Q: Here is the target, a hemerythrin-like domain-containing protein from Devosiaceae: MRATERSFDHLNHCYSSLLSLCDDLETVADSLPSAVRPHDCKVLAARLDQLLVETHHEEERMLMPLLMTDGRAELRQLANRLRREHEVDAVTLQEVLEALAMLAGARPMTSPDATGYLLRAFFESLRRHIYTEQDIIALLTDARN

And here is the starting design, a 64-residue minibinder: MSARDKALLLVILKRIFNSFEEFEERHEYRRLATGDDDDDSDEDFDPEIYSALEEFASILELLD

Folding the sequences together gives this model.
């Protein structure tokens, strides 16, 4: 059975890794303005950029066909919504990366309040997005039997 | 409609509901970060909100 199951394992690993990075982002946000560790921000920025791109790629490869070929209009609409959310995430990611670079000491400091709000809005939205996709995959594949 | 089909529609509905919250969060971030462009555009309503309302209503009809 597992040898013949479609391989969502890589995508699920991406989701778990992104959720861990969301926890790291939350730690950074909680450390503002004075307790931030610059090296951690540099490492986090590099991993976040790489992992989000990889995850969106895997979603296009694995999740979008699952939704688009189901036959129900509401699943095609969901696929379109998730794609639009990926575009918003990509734009917001650039702002997050700039904030992390600033915190790592590469750029002049901007408002800590605005920075904290940006980080929280990003990681909370990303968590909700991931949870939705995990639930959808589980319901459509019903591996629990 | 099966329990699994209902659960699926409820997950979709929850996602759409979360998007209203996320719209408000993005608006507030822009206000904090850029000092907002001012209220000259207060009559403008984001087309994404109208789209989300239509999607929300469509899912509710399926659950009816």
């Amino acid at each position: 059975m597992r040898a013949t199951e479609r391989s969502f394992d890589h995508l699920n690993h991406c989701y778990s890794s992104l959720l861990s990075l969301c926890d790291d982002l939350e730690t950074v946000a909680d450390s503002l303005p004075s307790a931030v560790r610059p090296h951690d921000c540099k490492v986090l920025a590099a991993r976040l950029d790489q992992l989000l791109v990889e995850t969106h790629h895997e979603e296009e490869r694995m999740l979008m066909p699952l939704l688009m070929t189901d036959g129900r209009a509401e699943l095609r609409q969901l696929a379109n919504r998730l794609r639009r959310e990926h575009e918003v995430d990509a734009v917001t990611l650039q702002e997050v990366l700039e904030a992390l670079a600033m915190l790592a000491g590469a750029r002049p400091m901007t408002s800590p309040d605005a920075t904290g709000y940006l980080l929280r809005a990003f990681f909370e939205s990303l968590r909700r997005h991931i949870y939705t996709e995990q639930d959808i995959i589980a319901l459509l594949t019903d591996a629990r039997n | 409609m099966s329990a699994r089909d209902k659960a699926l529609l409820l997950v979709i509905l929850k996602r759409i509901f979360n998007s209203f919250e996320e719209f408000e969060e993005r608006h507030e971030y822009r206000r904090l970060a850029t000092g907002d462009d001012d209220d000259d555009s207060d009559e403008d309503f984001d087309p994404e909100i109208y789209s989300a309302l239509e999607e929300f209503a469509s899912i509710l009809e399926l659950l009816d």

Where do they meet?

A: Mostly along the target's helices. The binder's first helix runs from target R72 and L139, past R128, to Y117, while its second offers glutamates to target R81 and R84. All structures and outcomes here are computed rather than measured, with binding changes reflecting how a model rates each variant's interface. Each variant is made from, and compared with, the best design so far, the incumbent.

Q: What does E22→K + Y29→H do to the binder?

A: It is predicted to be severely damaging. In the starting design, E22 hydrogen-bonds to target S125 and pairs with R128, while Y29 hydrogen-bonds to target E95 and rests against A114, Y117 and L118. The variant cannot be placed reliably, and neither mutation can be blamed alone.

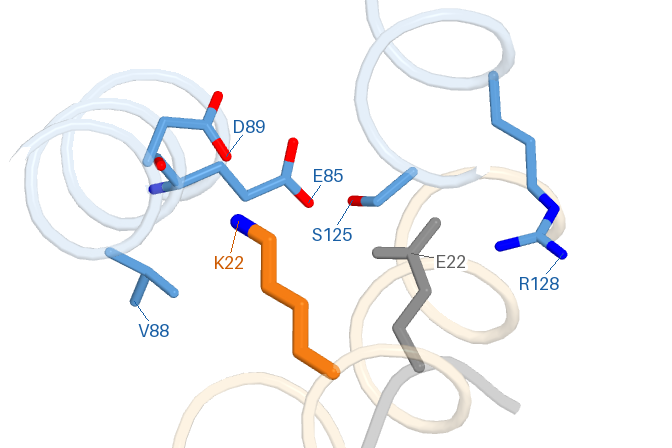
E22→K overlaid on the earlier pose, with the old side chain gray, the new one orange and target residues, including D89, S125 and R128, blue. Only one of the repeated predictions is pictured each time, with dashes for its possible hydrogen bonds; some don't hold up in repeat predictions, and the text doesn't count them.

Q: What about R4→K + D5→E?

A: The prediction is strongly deleterious. Near the start of the first helix, R4 and D5 form salt bridges with target D142 and R72, respectively. Both charges survive, yet no dependable binding arrangement emerges, suggesting that side-chain length or shape matters here.

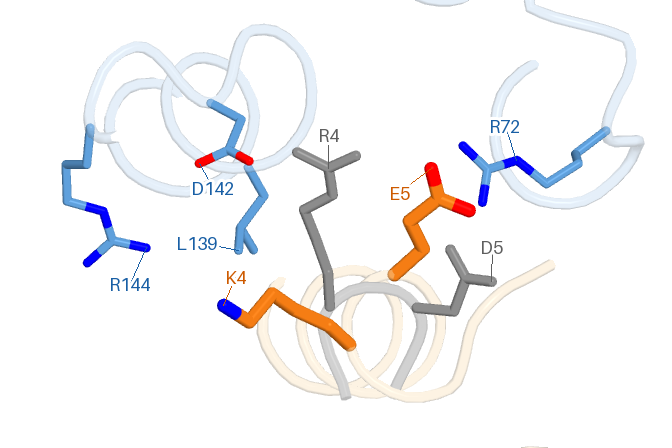
R4→K + D5→E on the earlier pose, near target R72, L139 and D142.

Q: And R4→Y?

A: This is predicted to be very damaging. Arginine pairs with target D142 and leans on L139, whereas tyrosine only grazes L139. The neutral ring apparently replaces neither interaction.

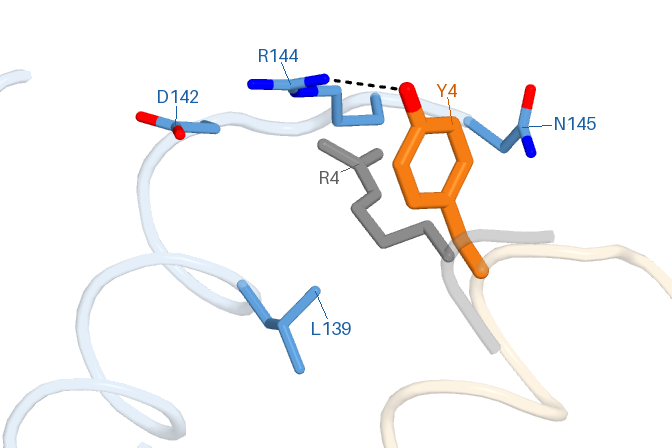
R4→Y beside target L139 and D142.

Q: How does E55→R fare?

A: A strongly deleterious effect is predicted. From the second helix, E55 bridges target R81 and R84. The variant's placement is uncertain, but an arginine facing those positive charges would probably be repelled.

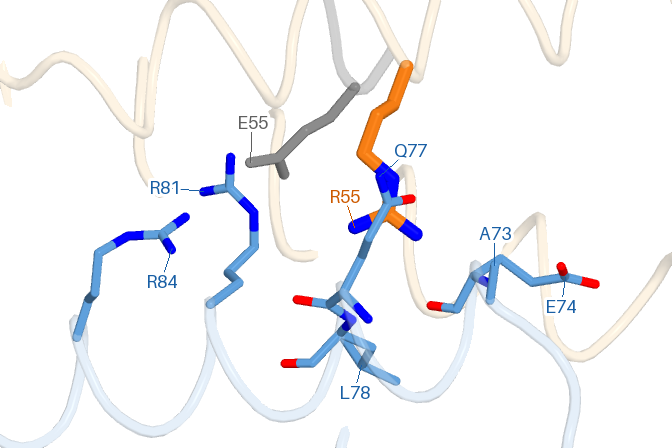
E55→R on the earlier pose, near target Q77, R81 and R84.

Q: What happens with V11→F?

A: It is expected to be severely damaging. Binder V11 nestles against target T132, D135 and I136. Phenylalanine may be too bulky for that space, though there is no trustworthy bound structure to show it.

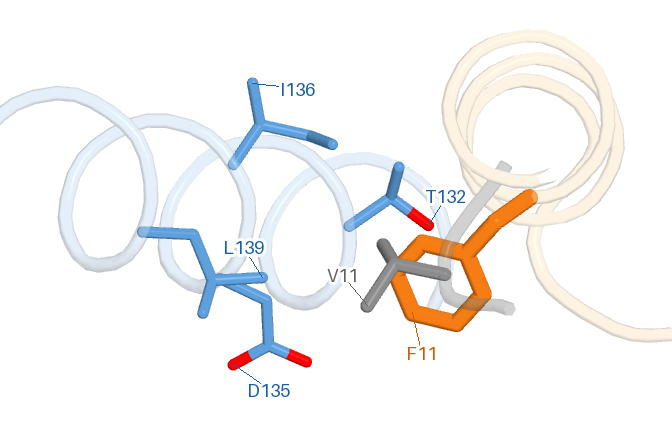
V11→F on the earlier pose, among target T132, D135 and I136.

Q: And H27→R?

A: It is predicted to be beneficial, and becomes the incumbent. Neither residue at this first-helix position keeps up a contact with the target. Neighbouring binder R26 now rests against target V88, so the effect may be indirect, but the contacts leave the cause unclear.

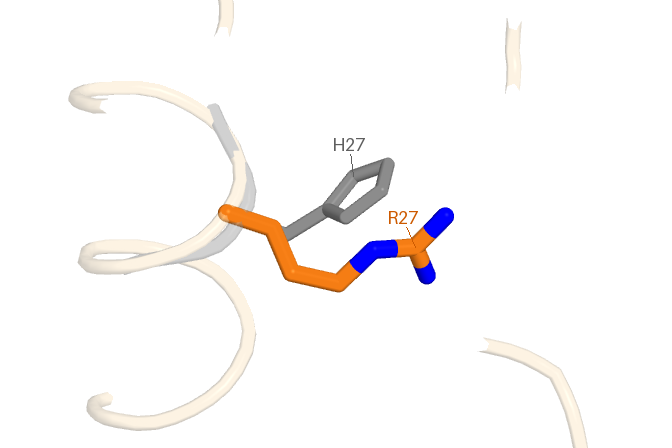
H27→R, with no target residue close enough to be drawn.

Q: With R27 carried forward, what does E25→P + L32→V do?

A: The pair is predicted to be highly deleterious. E25 touches target A121 and pairs with R128, and L32 lies against target A114 and Y117. Proline removes the charge and may distort the first helix, while valine has less reach. Without a reliable placement, both explanations are tentative.

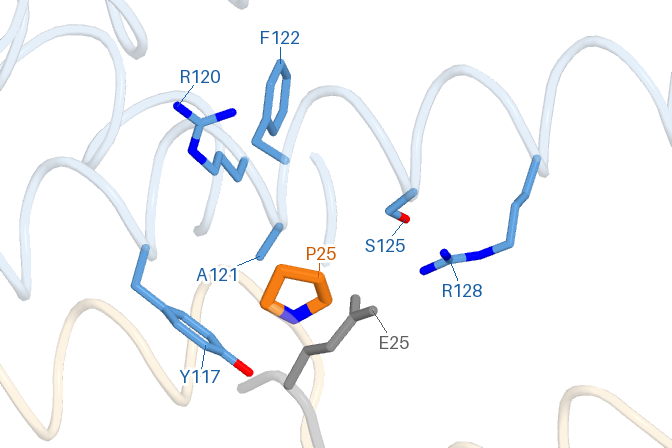
E25→P on the earlier pose, near target A121 and R128.

Q: What about E28→D + Y29→F?

A: These are predicted to be very damaging together, leaving the binding arrangement unresolved. Binder E28 and Y29 both meet target Y117, and Y29 also covers target A114 and L118. The shorter acid, the missing hydroxyl or both could be responsible.

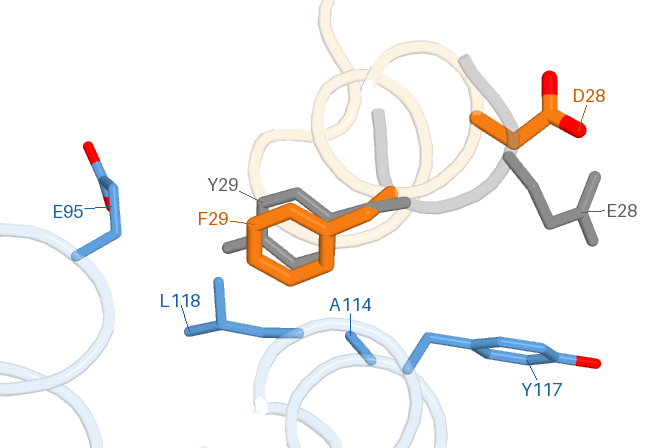
E28→D + Y29→F beside target E95, A114, Y117 and L118.

Q: And E22→N + Y29→F?

A: Again the prediction is strongly deleterious, with no dependable placement. In the incumbent, E22 hydrogen-bonds to target S125 and H129 and makes a salt bridge with R128, which neutral asparagine cannot do. Y29→F recurs here, but its own effect is not isolated.

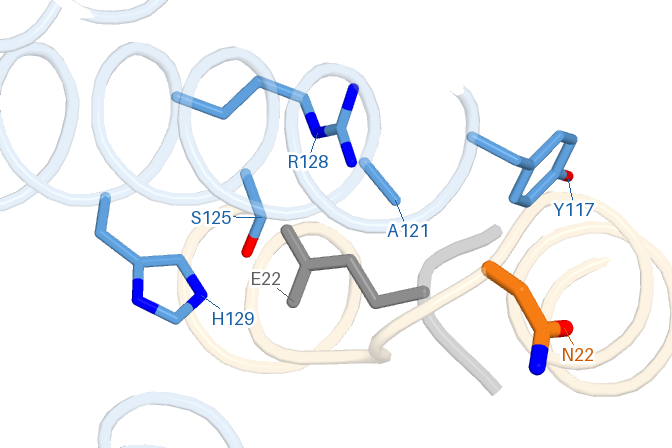
E22→N on the earlier pose, near target S125, R128 and H129.

Q: How does D5→A fare?

A: It is predicted to be severely damaging. Alanine removes the carboxylate that pairs with target R72, and the binder's position becomes uncertain. That salt bridge plausibly anchors this end of the helix.

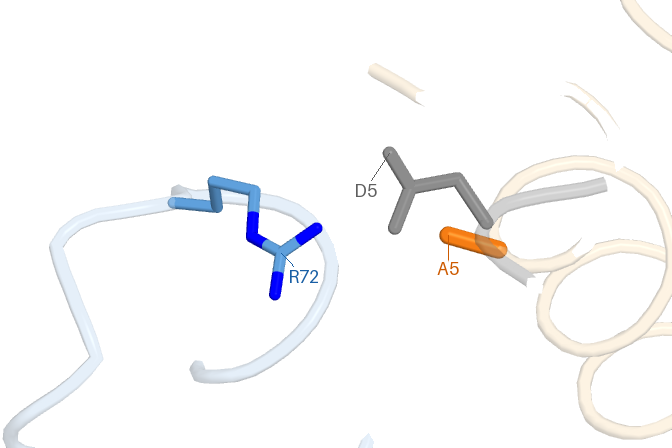
D5→A beside target R72.

Q: What comes of N18→G + Y29→L?

A: A highly deleterious result is predicted, without a clear bound arrangement. Glycine removes the side chain resting on target R128 and may loosen the helix. Leucine lacks the flat ring that covers target A114, Y117 and L118. Either loss could matter.

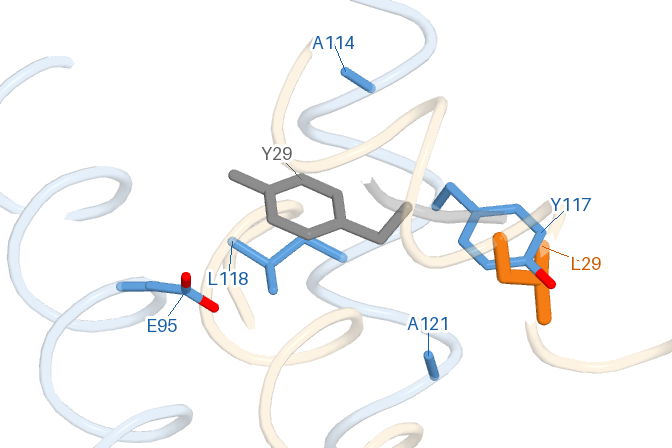
Y29→L on the earlier pose, near target A114, Y117 and L118.

Q: And E25→Y + L32→T?

A: The combination is predicted to be very damaging. Y25 still touches target A121 but loses the salt bridge to R128. T32 keeps leucine's contacts with target A114 and Y117 and adds D113, so the lost charge pair looks the likelier cause.

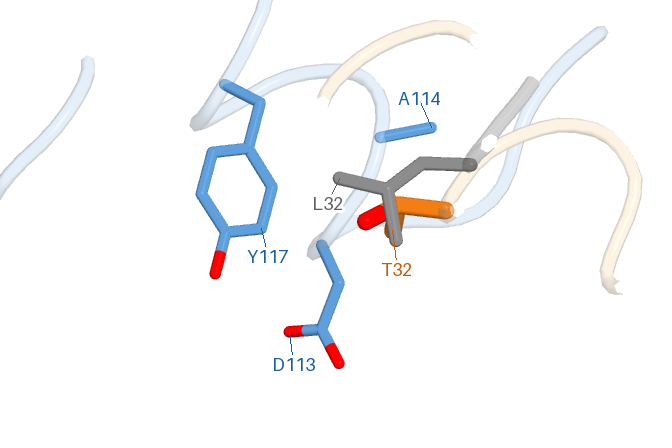
L32→T beside target D113, A114 and Y117.

Q: What about L8→M + E25→S?

A: This variant is expected to be strongly deleterious, and its contacts cannot be assigned. Methionine is more flexible than the leucine lying against target L75 and L139, and serine cannot form glutamate's salt bridge with target R128. Their effects cannot be separated.

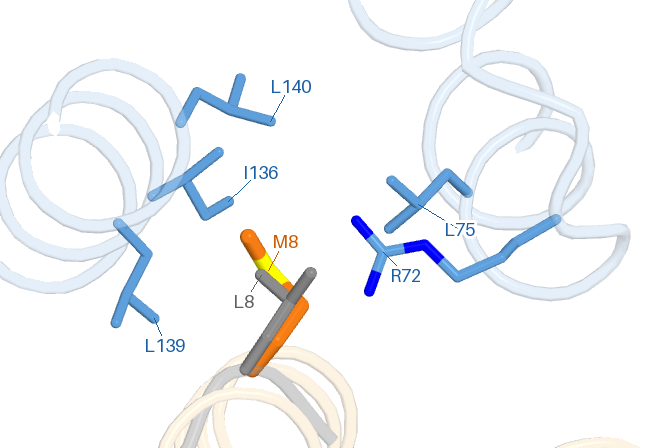
L8→M among target L75, I136, L139 and L140.

Q: What does E25→Y do alone?

A: It is predicted to be severely damaging even without L32→T. Tyrosine lies against target Y117 and A121, but the bridge to R128 is gone, and binder I16 loses touch with target R81. The added packing apparently cannot make up for these losses.

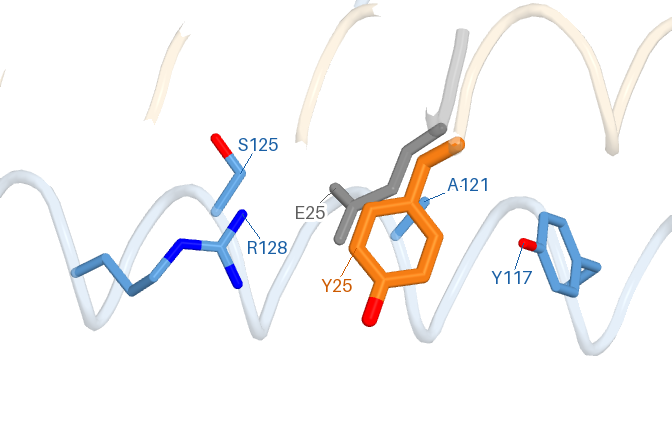
E25→Y beside target Y117, A121 and R128.

Q: And L8→A?

A: The prediction is highly deleterious, with no reliable placement. Alanine is probably too short to fill leucine's hydrophobic niche against target L75 and L139.

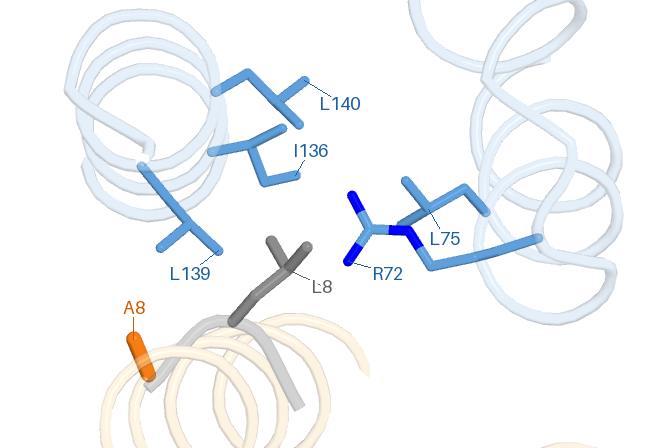
L8→A among target L75, I136, L139 and L140.

Q: How does L8→A + E21→R fare?

A: It too is predicted to be very damaging, and its position stays uncertain. Binder E21 only brushes target R128, where arginine would bring a like charge close. Since shortening L8 is already enough for a large loss, the effect of E21→R is unknown.

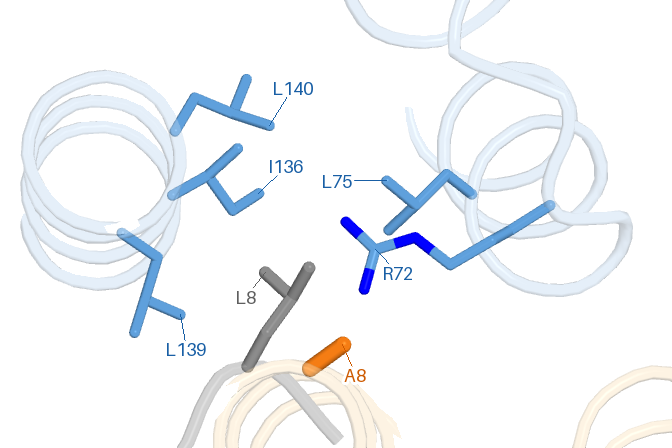
L8→A from the paired variant, near target L75 and L139.

Q: What happens with R4→H + E22→K?

A: The pair is predicted to be advantageous, and becomes the incumbent. In the previous incumbent, R4 touches target L139 but sits near the like-charged R72. H4 keeps the L139 contact and hydrogen-bonds to that residue's backbone, probably easing the repulsion too. K22 gives up glutamate's links to target S125, R128 and H129 for a salt bridge with D89.

Elsewhere, binder N18 gains a hydrogen bond to the backbone of target R128, and binder S19 gains one to target E85. Binder R15 meets target L78, while binder I16 leaves target R81. Neither mutation earns the credit alone. E22→K also appears in the damaging variant with Y29→H, so its accompanying residues seem to matter.

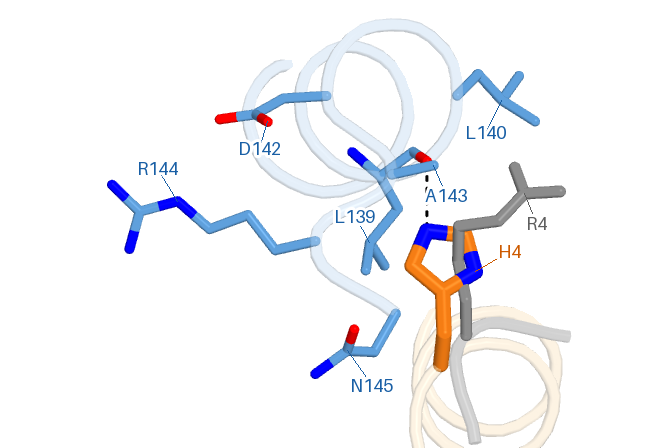
R4→H beside target L139, L140 and D142.

Q: With H4, K22 and R27 in place, what does R26→K do?

A: It is predicted to be deleterious. Arginine rests against target V88, whereas lysine only skims V88 and T92, suggesting that arginine's size helps. Binder S51 also loses its hydrogen bond to target R81, and binder R15 trades target L78 for contact with H129 and a hydrogen bond to T132.

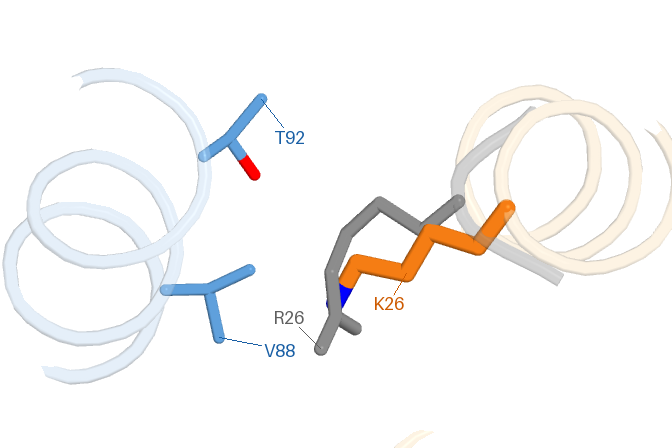
R26→K beside target V88 and T92.

Q: And D5→T?

A: A severely damaging effect is predicted. Threonine exchanges the salt bridge with target R72 for a hydrogen bond to E74. Nearby packing shifts as well, with binder H4 moving from target L139 to A143 and binder L9 losing target E74. As with alanine, losing the R72 pairing is a plausible cause.

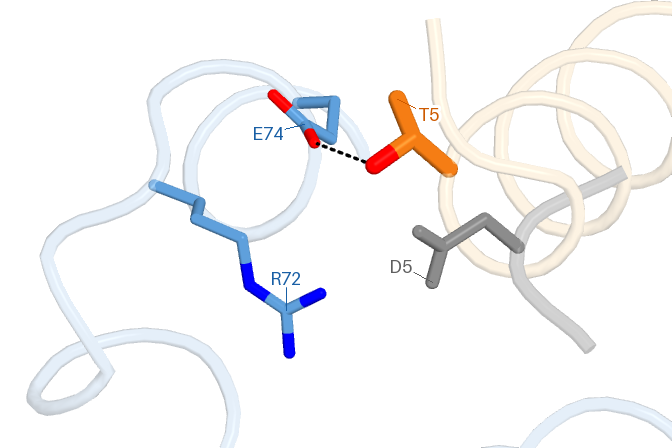
D5→T beside target R72 and E74.

Q: Which design comes out best overall?

A: The one carrying R4→H + E22→K + H27→R, a set predicted to be beneficial relative to the start, with a confidently modelled interface: MSAHDKALLLVILKRIFNSFEKFEERREYRRLATGDDDDDSDEDFDPEIYSALEEFASILELLD

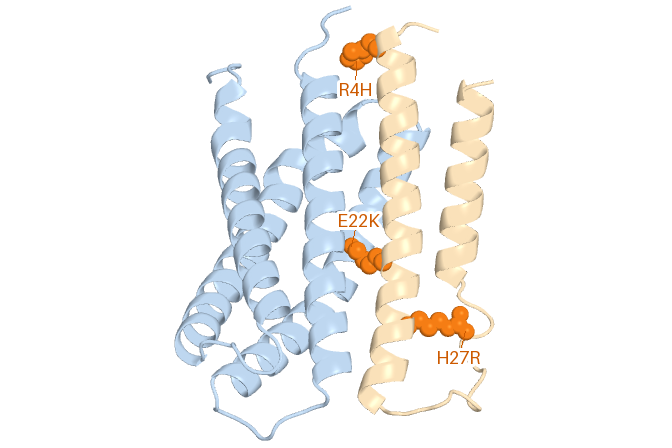
The final complex, with the target pale blue, the binder pale orange and the changed side chains H4, K22 and R27 as orange spheres.

Q: So what does this target want from a binder?

A: The predictions favor a long first helix combining fitted hydrophobic side chains with matched charges. For packing, they favor leucine at 8 against target L139, compact valine at 11 against target T132 and I136, and arginine at 26 on target V88. Binder Y29 and L32 cover the patch around target Y117, though neither is mutated alone.

Acids are favored at 5 for target R72, at 25 for target R128, and at 55 on the second helix, which joins binder E48 opposite target R81 and R84. Histidine at 4 and lysine at 22 are favored as a pair, reaching target L139 and D89, and so is arginine at 27, despite lacking a lasting contact.

The predictions argue against removing or reversing the charges at 5, 25 and 55, shrinking 8, or enlarging 11. Even swaps that preserve charge, such as lysine at 26, can weaken predicted binding.